Scientist: The target is an AAA domain-containing protein from Micrococcales, possibly just one domain of it: MNEPRQPDGALILISAPPGTGKSTVLPHMISLARGRAVVADIDEVLEHGTLLGVKVADRSAAAIWPAYDRLWERITSFVTRSGFDMVLFAQVLDKHPAPGAGTVIGWEIDDDVRDIRLQNRQESKATIADARLDAIALRKLLPRSSIIYTSRAETPERCADALWRAVEPHLQSK

The starting design is a 63-residue minibinder: MSEKLTMEEIEEKLQKLIQKIIKVDRKYDKKFDEIVKENGNTLTDEEKQELRKKLMEQFLDEI

Computed backbone of the complex, before any changes:
């Protein structure tokens, strides 16, 4: 005997270049979303940013990117098919929102701040330059109304508050 | 009558899935290294990329 299926939950992406502050904001987003949405970071499946011995962010990993996308489609579908909304922190998409995402929200900070954070993580000059290109791509891919700017004066808690206010209208759950 | 999982149960299962993915990745990292060594470290960059594609498909099948 089949029971009626619950509607799928929504998938909401928060898209940002590396160095924007995802790891510092994530615990606060989890707290804000408690009971409302599942929150995750696309990098949670990686040890030191690598999969199968390559850094996923490097162009040398391009051969595995389609399979990495399929991995995350399975993970997000596991959550959304169970009827729960999901907020996923993700990288900047090259051409358009990821297939299957209902809503994409951009997250932007000052270029100088991102440069410093990446330098403090000992990232290469090439990686820092690529992150600036990602920030430019974000502005081209998303309408300005879908991009949340947080200044260097904002605490991680206030950044999470701003992002959550942008996410909340897109939740399926009421 | 079927029972829906709570959000907390979904979050727990998600964390278990994430940990499984990390463990399986370590296994396929080793497998990649073993195949490269069995070929006497003679694989080209292109051959290594093809090997990673194949191992990633096996990885996805295991997950």
């Amino acid at each position: 005997m089949n029971e009626p299926r619950q509607p799928d939950g929504a998938l909401i992406l928060i898209s940002a270049p590396p160095g924007t502050g995802k790891s510092t904001v994530l615990p606060h987003m989890i707290s804000l979303a408690r009971g409302r949405a599942v929150v995750a970071d696309i990098d949670e499946v990686l040890e030191h940013g690598t999969l199968l011995g390559v850094k996923v962010a490097d162009r040398s990993a391009a051969a595995i990117w389609p399979a990495y996308d399929r991995l995350w489609e399975r993970i997000t579908s596991f959550v959304t098919r169970s009827g729960f909304d999901m907020v996923l922190f993700a990288q900047v998409l090259d051409k358009h929102p990821a297939p299957g995402a209902g809503t994409v929200i951009g997250w932007e900070i000052d270029d100088d701040v991102r440069d410093i954070r990446l330098q403090n993580r000992q990232e290469s000059k090439a990686t820092i330059a690529d992150a600036r290109l990602d920030a430019i791509a974000l502005r081209k891919l998303l309408p300005r109304s879908s991009i949340i700017y947080t200044s260097r004066a904002e605490t991680p808690e206030r950044c999470a508050d701003a992002l959550w206010r942008a996410v909340e209208p897109h939740l399926q759950s009421k | 009558m079927s029972e829906k999982l709570t959000m907390e149960e979904i979050e727990e299962k998600l964390q278990k899935l994430i940990q499984k993915i990390i463990k399986v990745d370590r296994k396929y990292d080793k497998k990649f290294d073993e195949i490269v060594k069995e070929n006497g470290n003679t694989l080209t960059d292109e051959e290594k990329q093809e090997l990673r594609k194949k191992l990633m498909e096996q990885f996805l099948d295991e997950i």

How does it sit?

Colleague: It lays two helices against the target. The first runs from target Phe78 and Phe84, past Val45 and Glu47, to the loop carrying Leu51 and Leu52. The second covers that loop and the target helix bearing Ile64, Ala67 and Leu71. These structures and all the binding effects are computed, not measured.

Scientist: Binder Arg52, in the second helix, hydrogen-bonds to the backbone of target Leu52 and rests on Val54. What's the predicted outcome of Arg52Asn?

Colleague: A reduction in binding, so the start remains the working design. Asparagine only grazes those residues and makes no hydrogen bond, probably because it is too short.

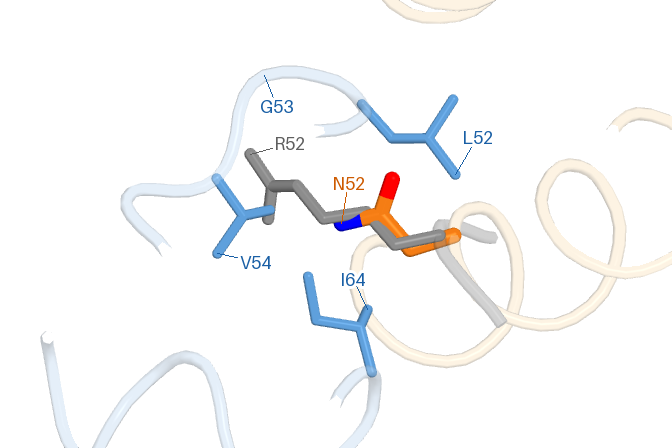
Binder Arg52Asn beside target Leu52, Gly53, Val54 and Ile64, with the old side chain gray, the new one orange and the target's residues blue. In every panel, a dashed line is a polar contact in that particular model; some don't hold up in repeat predictions, and the text doesn't count them.

Scientist: Glu3, in the binder's opening loop, has no steady target contact. What does Glu3Arg do?

Colleague: It strengthens predicted binding and joins the working design. Arginine makes no steady contact either, so the contacts don't explain the gain.

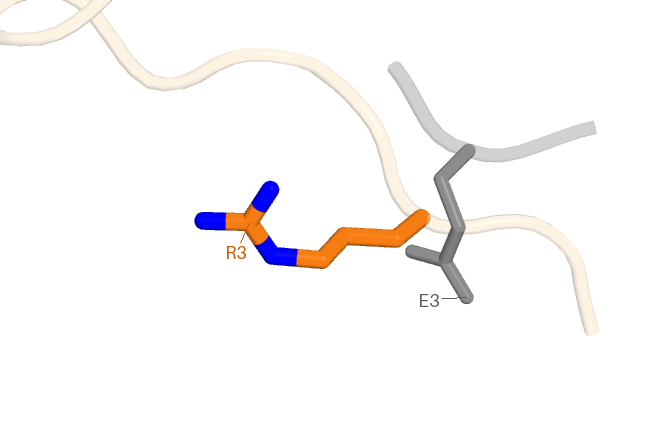
Binder Glu3Arg, with no target residue near enough to draw.

Scientist: Met7, in the binder's first helix, lies against target Gly35 through Val38, and Phe84. What's the verdict on Met7Tyr?

Colleague: No real change is predicted, so methionine stays. Tyrosine trades target Arg36 for Arg34 and hydrogen-bonds to the Ala37 backbone, but apparently fits no better overall.

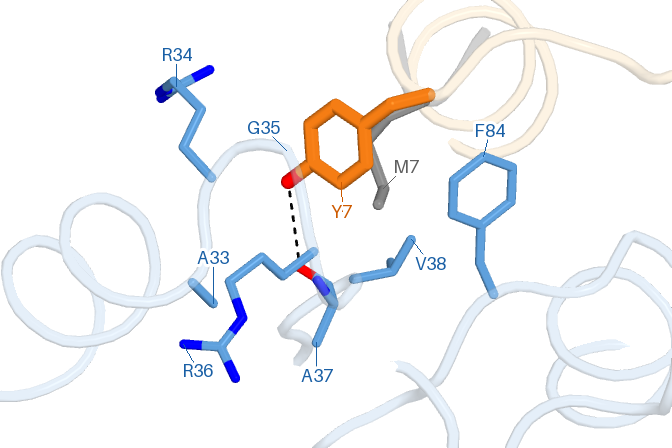
Binder Met7Tyr beside target Ala33 through Val38, and Phe84.

Scientist: Binder Ile10, a turn along, touches target Phe78, Val79, Ser82 and Phe84. Is Ile10Thr likely to strengthen binding?

Colleague: No, the prediction is neutral, and isoleucine stays. Threonine loses only Ser82; its small branched side chain seems enough to keep the hydrophobic contacts.

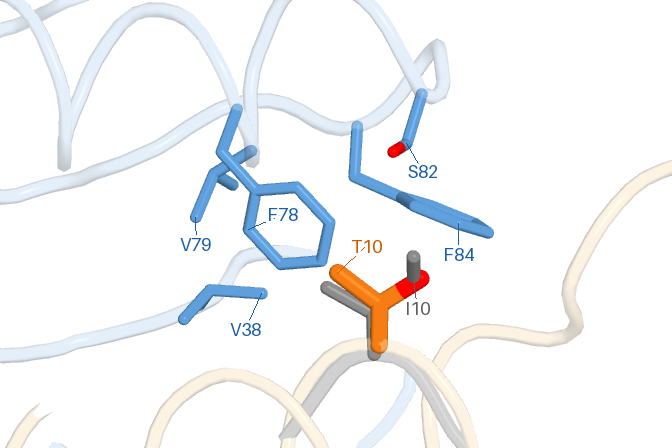
Binder Ile10Thr among target Val38, Phe78, Val79, Ser82 and Phe84.

Scientist: Leu5, in the binder's opening loop, just brushes target Phe84. Is Leu5Trp favourable or unfavourable?

Colleague: Neither; it looks neutral in the prediction and isn't kept. Tryptophan only skims target Ser82 and Phe84, so its large ring probably buries little surface.

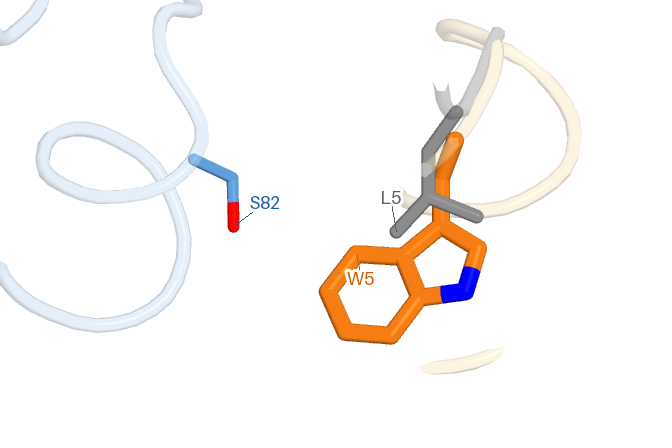
Binder Leu5Trp near target Ser82.

Scientist: In the binder's first helix, Leu14 lightly touches target Val38, Ile75, Phe78, Val79 and Met86. In the second, Leu55 grazes target Leu52. What's the outcome of Leu14Tyr + Leu55Gln?

Colleague: No meaningful shift in predicted binding, so the pair is set aside. Tyrosine settles against target Val38, Ala40, Ile75 and Met86 and hydrogen-bonds to Glu44, while glutamine still only grazes Leu52. This step can't separate their effects.

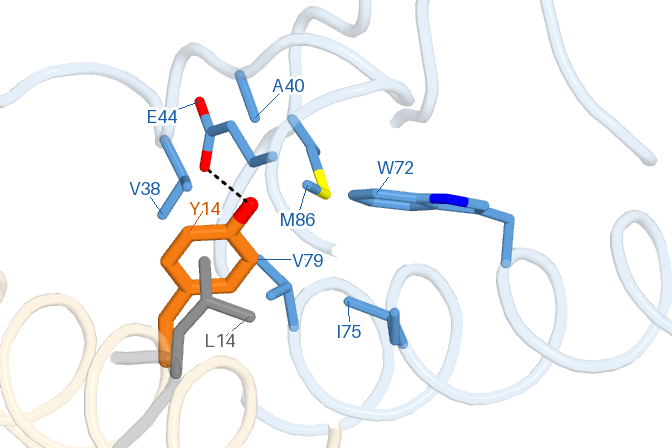
Binder Leu14Tyr among target Val38, Ala40, Glu44, Trp72, Ile75, Val79 and Met86.

Scientist: Arg26, in the binder's first helix, forms a salt bridge with target Glu47. What does Arg26Ile do?

Colleague: It sharply weakens predicted binding, so arginine stays. Isoleucine finds no steady contact. Short and uncharged, it cannot pair with the glutamate, which likely explains the loss.

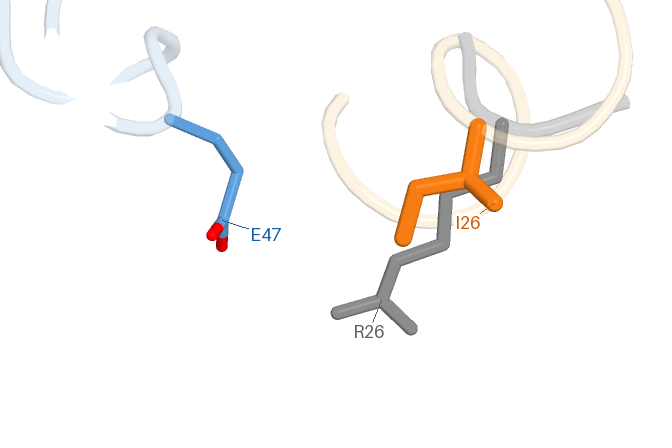
Binder Arg26Ile near target Glu47.

Scientist: Back to binder Arg52, with its hold on the target's Leu52 backbone and Val54. What's the verdict on Arg52Gln?

Colleague: Unfavourable: weaker binding is predicted, and arginine stays. Glutamine, like asparagine, loses the hydrogen bond and hardly meets the loop. Polarity alone seems insufficient without arginine's reach or charged tip.

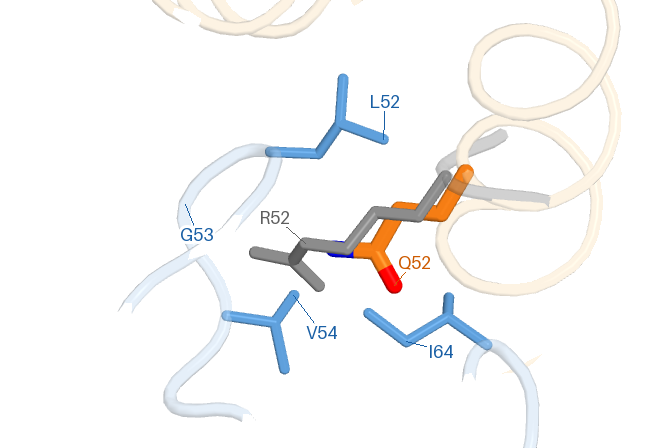
Binder Arg52Gln beside target Leu52, Gly53, Val54 and Ile64.

Scientist: Met56, in the binder's second helix, nestles among target Leu51, Leu52, Ile64, Ala67 and Tyr68. Is Met56Tyr likely to strengthen binding?

Colleague: No, it is predicted to weaken it greatly, and isn't kept. Tyrosine loses Ile64 while retaining the rest. A flexible methionine probably follows this hollow better than a rigid ring with a polar tip.

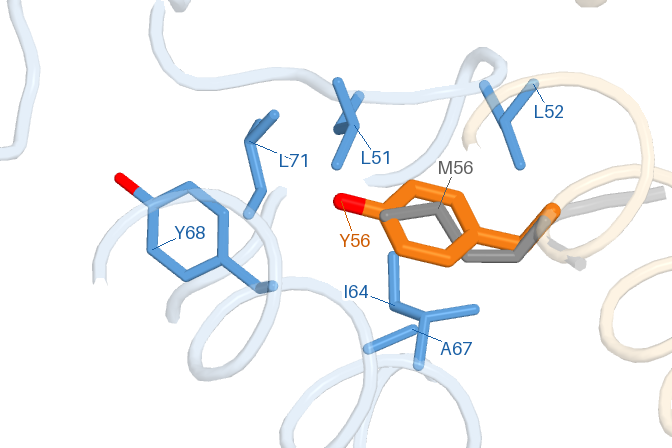
Binder Met56Tyr among target Leu51, Leu52, Ile64, Ala67, Tyr68 and Leu71.

Scientist: Binder Leu14 still sits loosely by target Val38, Ile75 and their neighbours. Is Leu14Tyr alone favourable or unfavourable?

Colleague: Favourable in the prediction, and it joins Glu3Arg in the working design. The ring again meets target Val38, Ala40, Ile75 and Met86, and the hydroxyl bonds to Glu44. It seems to fill space leucine left empty while satisfying a polar group. That suggests Leu55Gln cancelled the benefit earlier, though that swap is never tested alone.

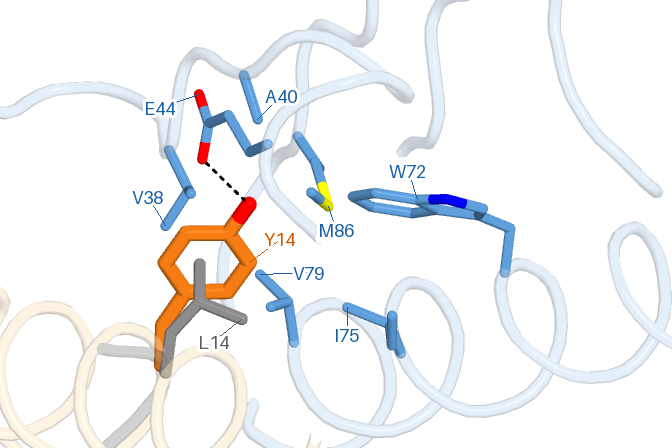
Binder Leu14Tyr among target Val38, Ala40, Glu44, Trp72, Ile75, Val79 and Met86.

Scientist: Ile21, midway along the binder's first helix, contacts target Val45, Leu71 and Ile75. What's the outcome of Ile21Val?

Colleague: No meaningful shift is predicted, so isoleucine stays. Valine, one carbon smaller, gives up Ile75 but keeps Val45 and Leu71, which appears sufficient.

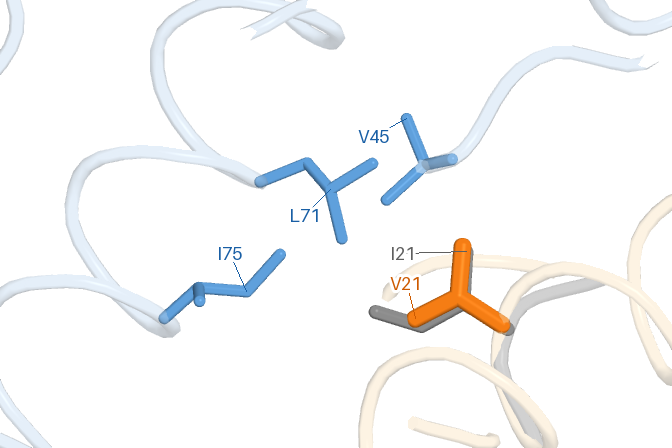
Binder Ile21Val beside target Val45, Leu71 and Ile75.

Scientist: Ser2, in the binder's opening loop, has no steady contact, while Phe59, in its second helix, leans on target Leu52 and Leu71. What does Ser2Tyr + Phe59Ile do?

Colleague: It strengthens predicted binding, and both swaps enter the working design. Tyr2 has no steady contact, and Ile59 merely skims target Leu51 and Leu52. Elsewhere, binder Tyr14 now presses on target Glu44, and binder Asp29 replaces Asp25 in bonding to the target's Leu52 backbone. The binder may seat a little differently, but neither swap can be credited alone.

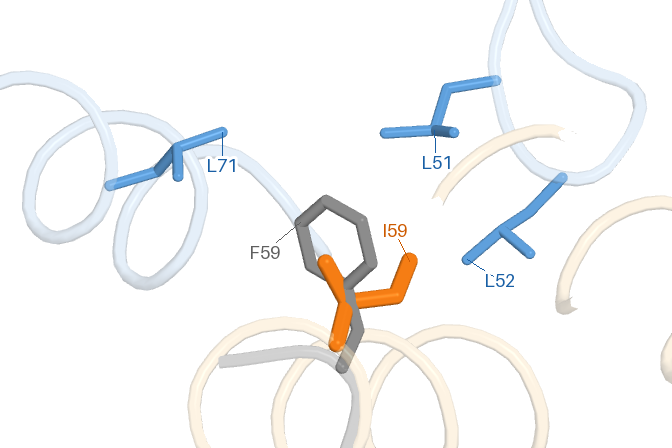
Binder Phe59Ile near target Leu51, Leu52 and Leu71.

Scientist: Binder Leu5 now rests on target Phe84, and Ile18, in the first helix, on target Val45 and Ile75. What's the verdict on Leu5Met + Ile18Val?

Colleague: Indifferent: no real predicted change, and neither is kept. Methionine retains Phe84, while valine holds Val45 and trades Ile75 for Glu44. These conservative swaps seem to preserve similar packing.

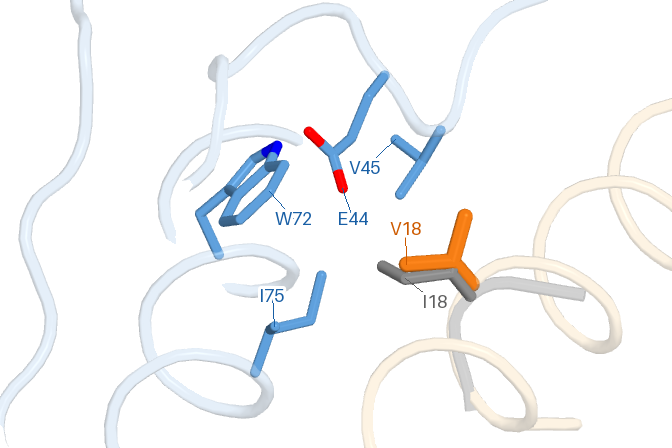
Binder Ile18Val near target Glu44, Val45, Trp72 and Ile75.

Scientist: Binder Met56 now contacts target Leu51, Ile64, Ala67, Tyr68 and Leu71. A turn along, binder Leu60 lies on target Ala67, Arg70 and Leu71, its backbone bonding to Arg74. Is Met56Tyr + Leu60Gln likely to strengthen binding?

Colleague: No, predicted binding falls steeply, and both are dropped. Tyrosine picks up target Leu52 but loses Ile64, Tyr68 and Leu71. Glutamine exchanges leucine's packing for new hydrogen bonds to Arg74 and the Ala67 backbone. Met56Tyr alone was already very costly, so glutamine's share is unclear; its bonds don't rescue the pair.

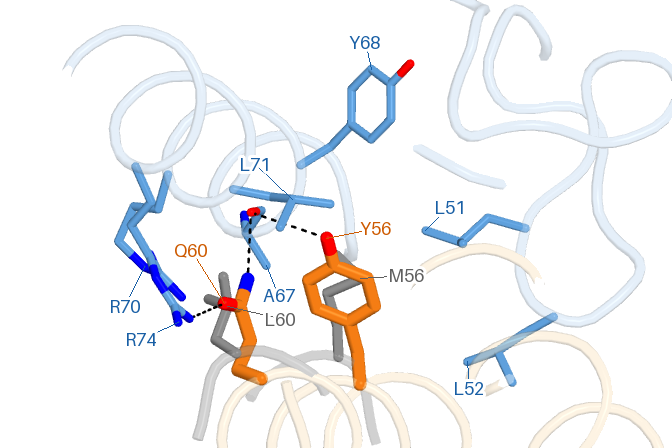
Binder Met56Tyr + Leu60Gln beside target Leu51, Leu52, Ala67, Tyr68, Arg70, Leu71 and Arg74.

Scientist: Phe32, late in the binder's first helix, sits against target Leu52. Is Phe32Gln favourable or unfavourable?

Colleague: Strongly unfavourable in the prediction, so phenylalanine stays. Glutamine has no steady contact, and binder Asp25 ends up near the like-charged target Glu47. The ring probably covers Leu52 and may also brace the binder's two helices, jobs a polar side chain does poorly.

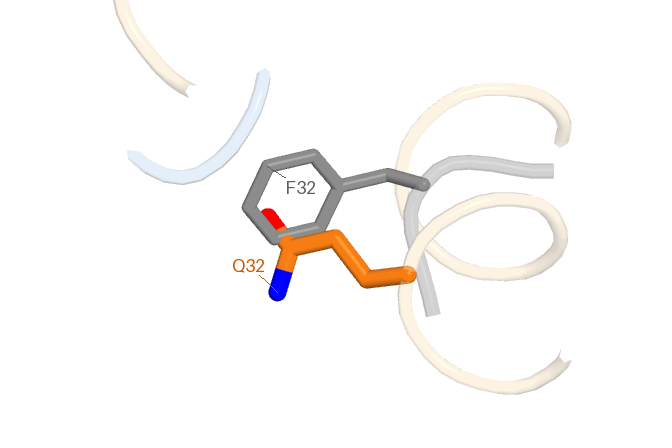
Binder Phe32Gln, with the old binder laid onto the new pose and no target residue near enough to draw.

Scientist: Asp29, in the same binder helix, hydrogen-bonds to the backbone of target Leu52. What's the outcome of Asp29Ser?

Colleague: No meaningful shift in predicted binding, so aspartate stays. Serine only brushes target Leu52 and Gly53, but binder Asp25 regains its bond to that backbone, which may compensate.

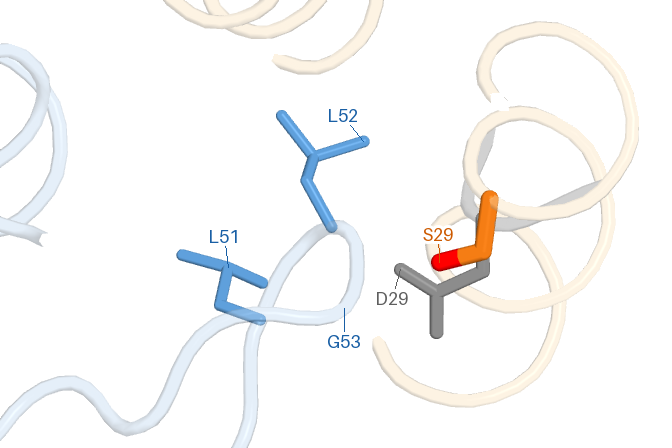
Binder Asp29Ser near target Leu51, Leu52 and Gly53.

Scientist: Binder Leu5 still rests on target Phe84. What does Leu5Asp do?

Colleague: Nothing notable; predicted binding holds steady, and leucine stays. Even aspartate keeps the Phe84 contact. With tryptophan and methionine also tolerated, this loop position probably contributes little.

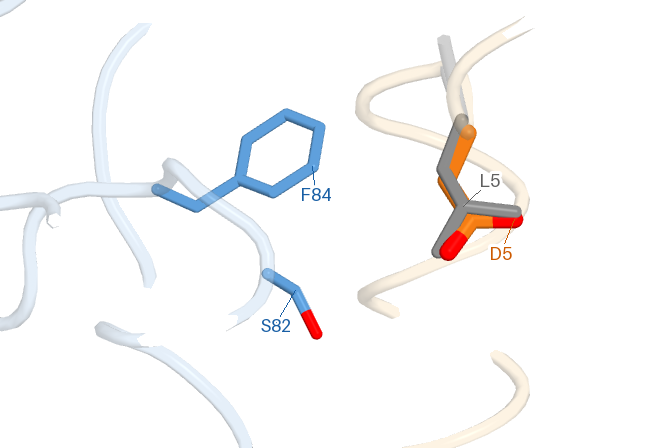
Binder Leu5Asp near target Ser82 and Phe84.

Scientist: Which design comes out best?

Colleague: The working design with Ser2Tyr + Glu3Arg + Leu14Tyr + Phe59Ile. It is predicted to bind far better than the start, with a confidently modelled interface: MYRKLTMEEIEEKYQKLIQKIIKVDRKYDKKFDEIVKENGNTLTDEEKQELRKKLMEQILDEI

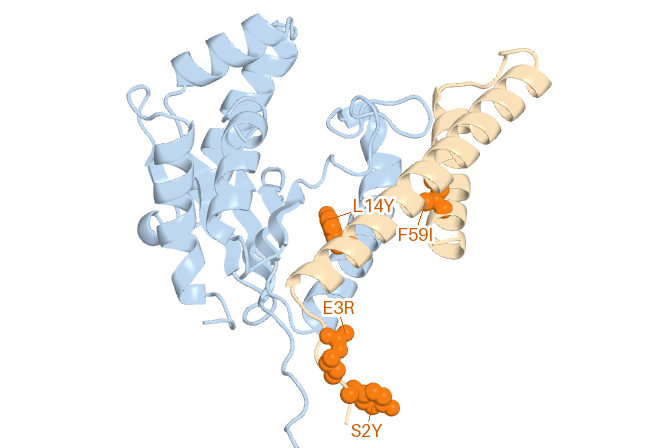
The whole final complex, with the target pale blue, the binder pale orange and side chains that differ from the start as orange spheres.

Scientist: So what does this target want from a binder?

Colleague: The predictions favour a hydrophobic face with a few well-placed polar anchors. On the binder, that means flexible Met56 in the hollow by target Leu51 and Ile64, Phe32 over target Leu52, and Tyr14 filling the space by target Val38 and Ile75 while bonding to Glu44. They also favour long, positively charged side chains at binder positions 26 and 52, where arginines reach target Glu47 and the Leu52 backbone.

Arg3 and the Tyr2 and Ile59 pair help in the predictions without a clear contact explanation. Binder positions 5, 7, 10, 18, 21 and 29 tolerate the swaps tried, with no gain. The predictions argue against shorter, neutral replacements for Arg26 or Arg52, tyrosine at position 56 and glutamine at 32, and suggest caution over making Leu55 polar.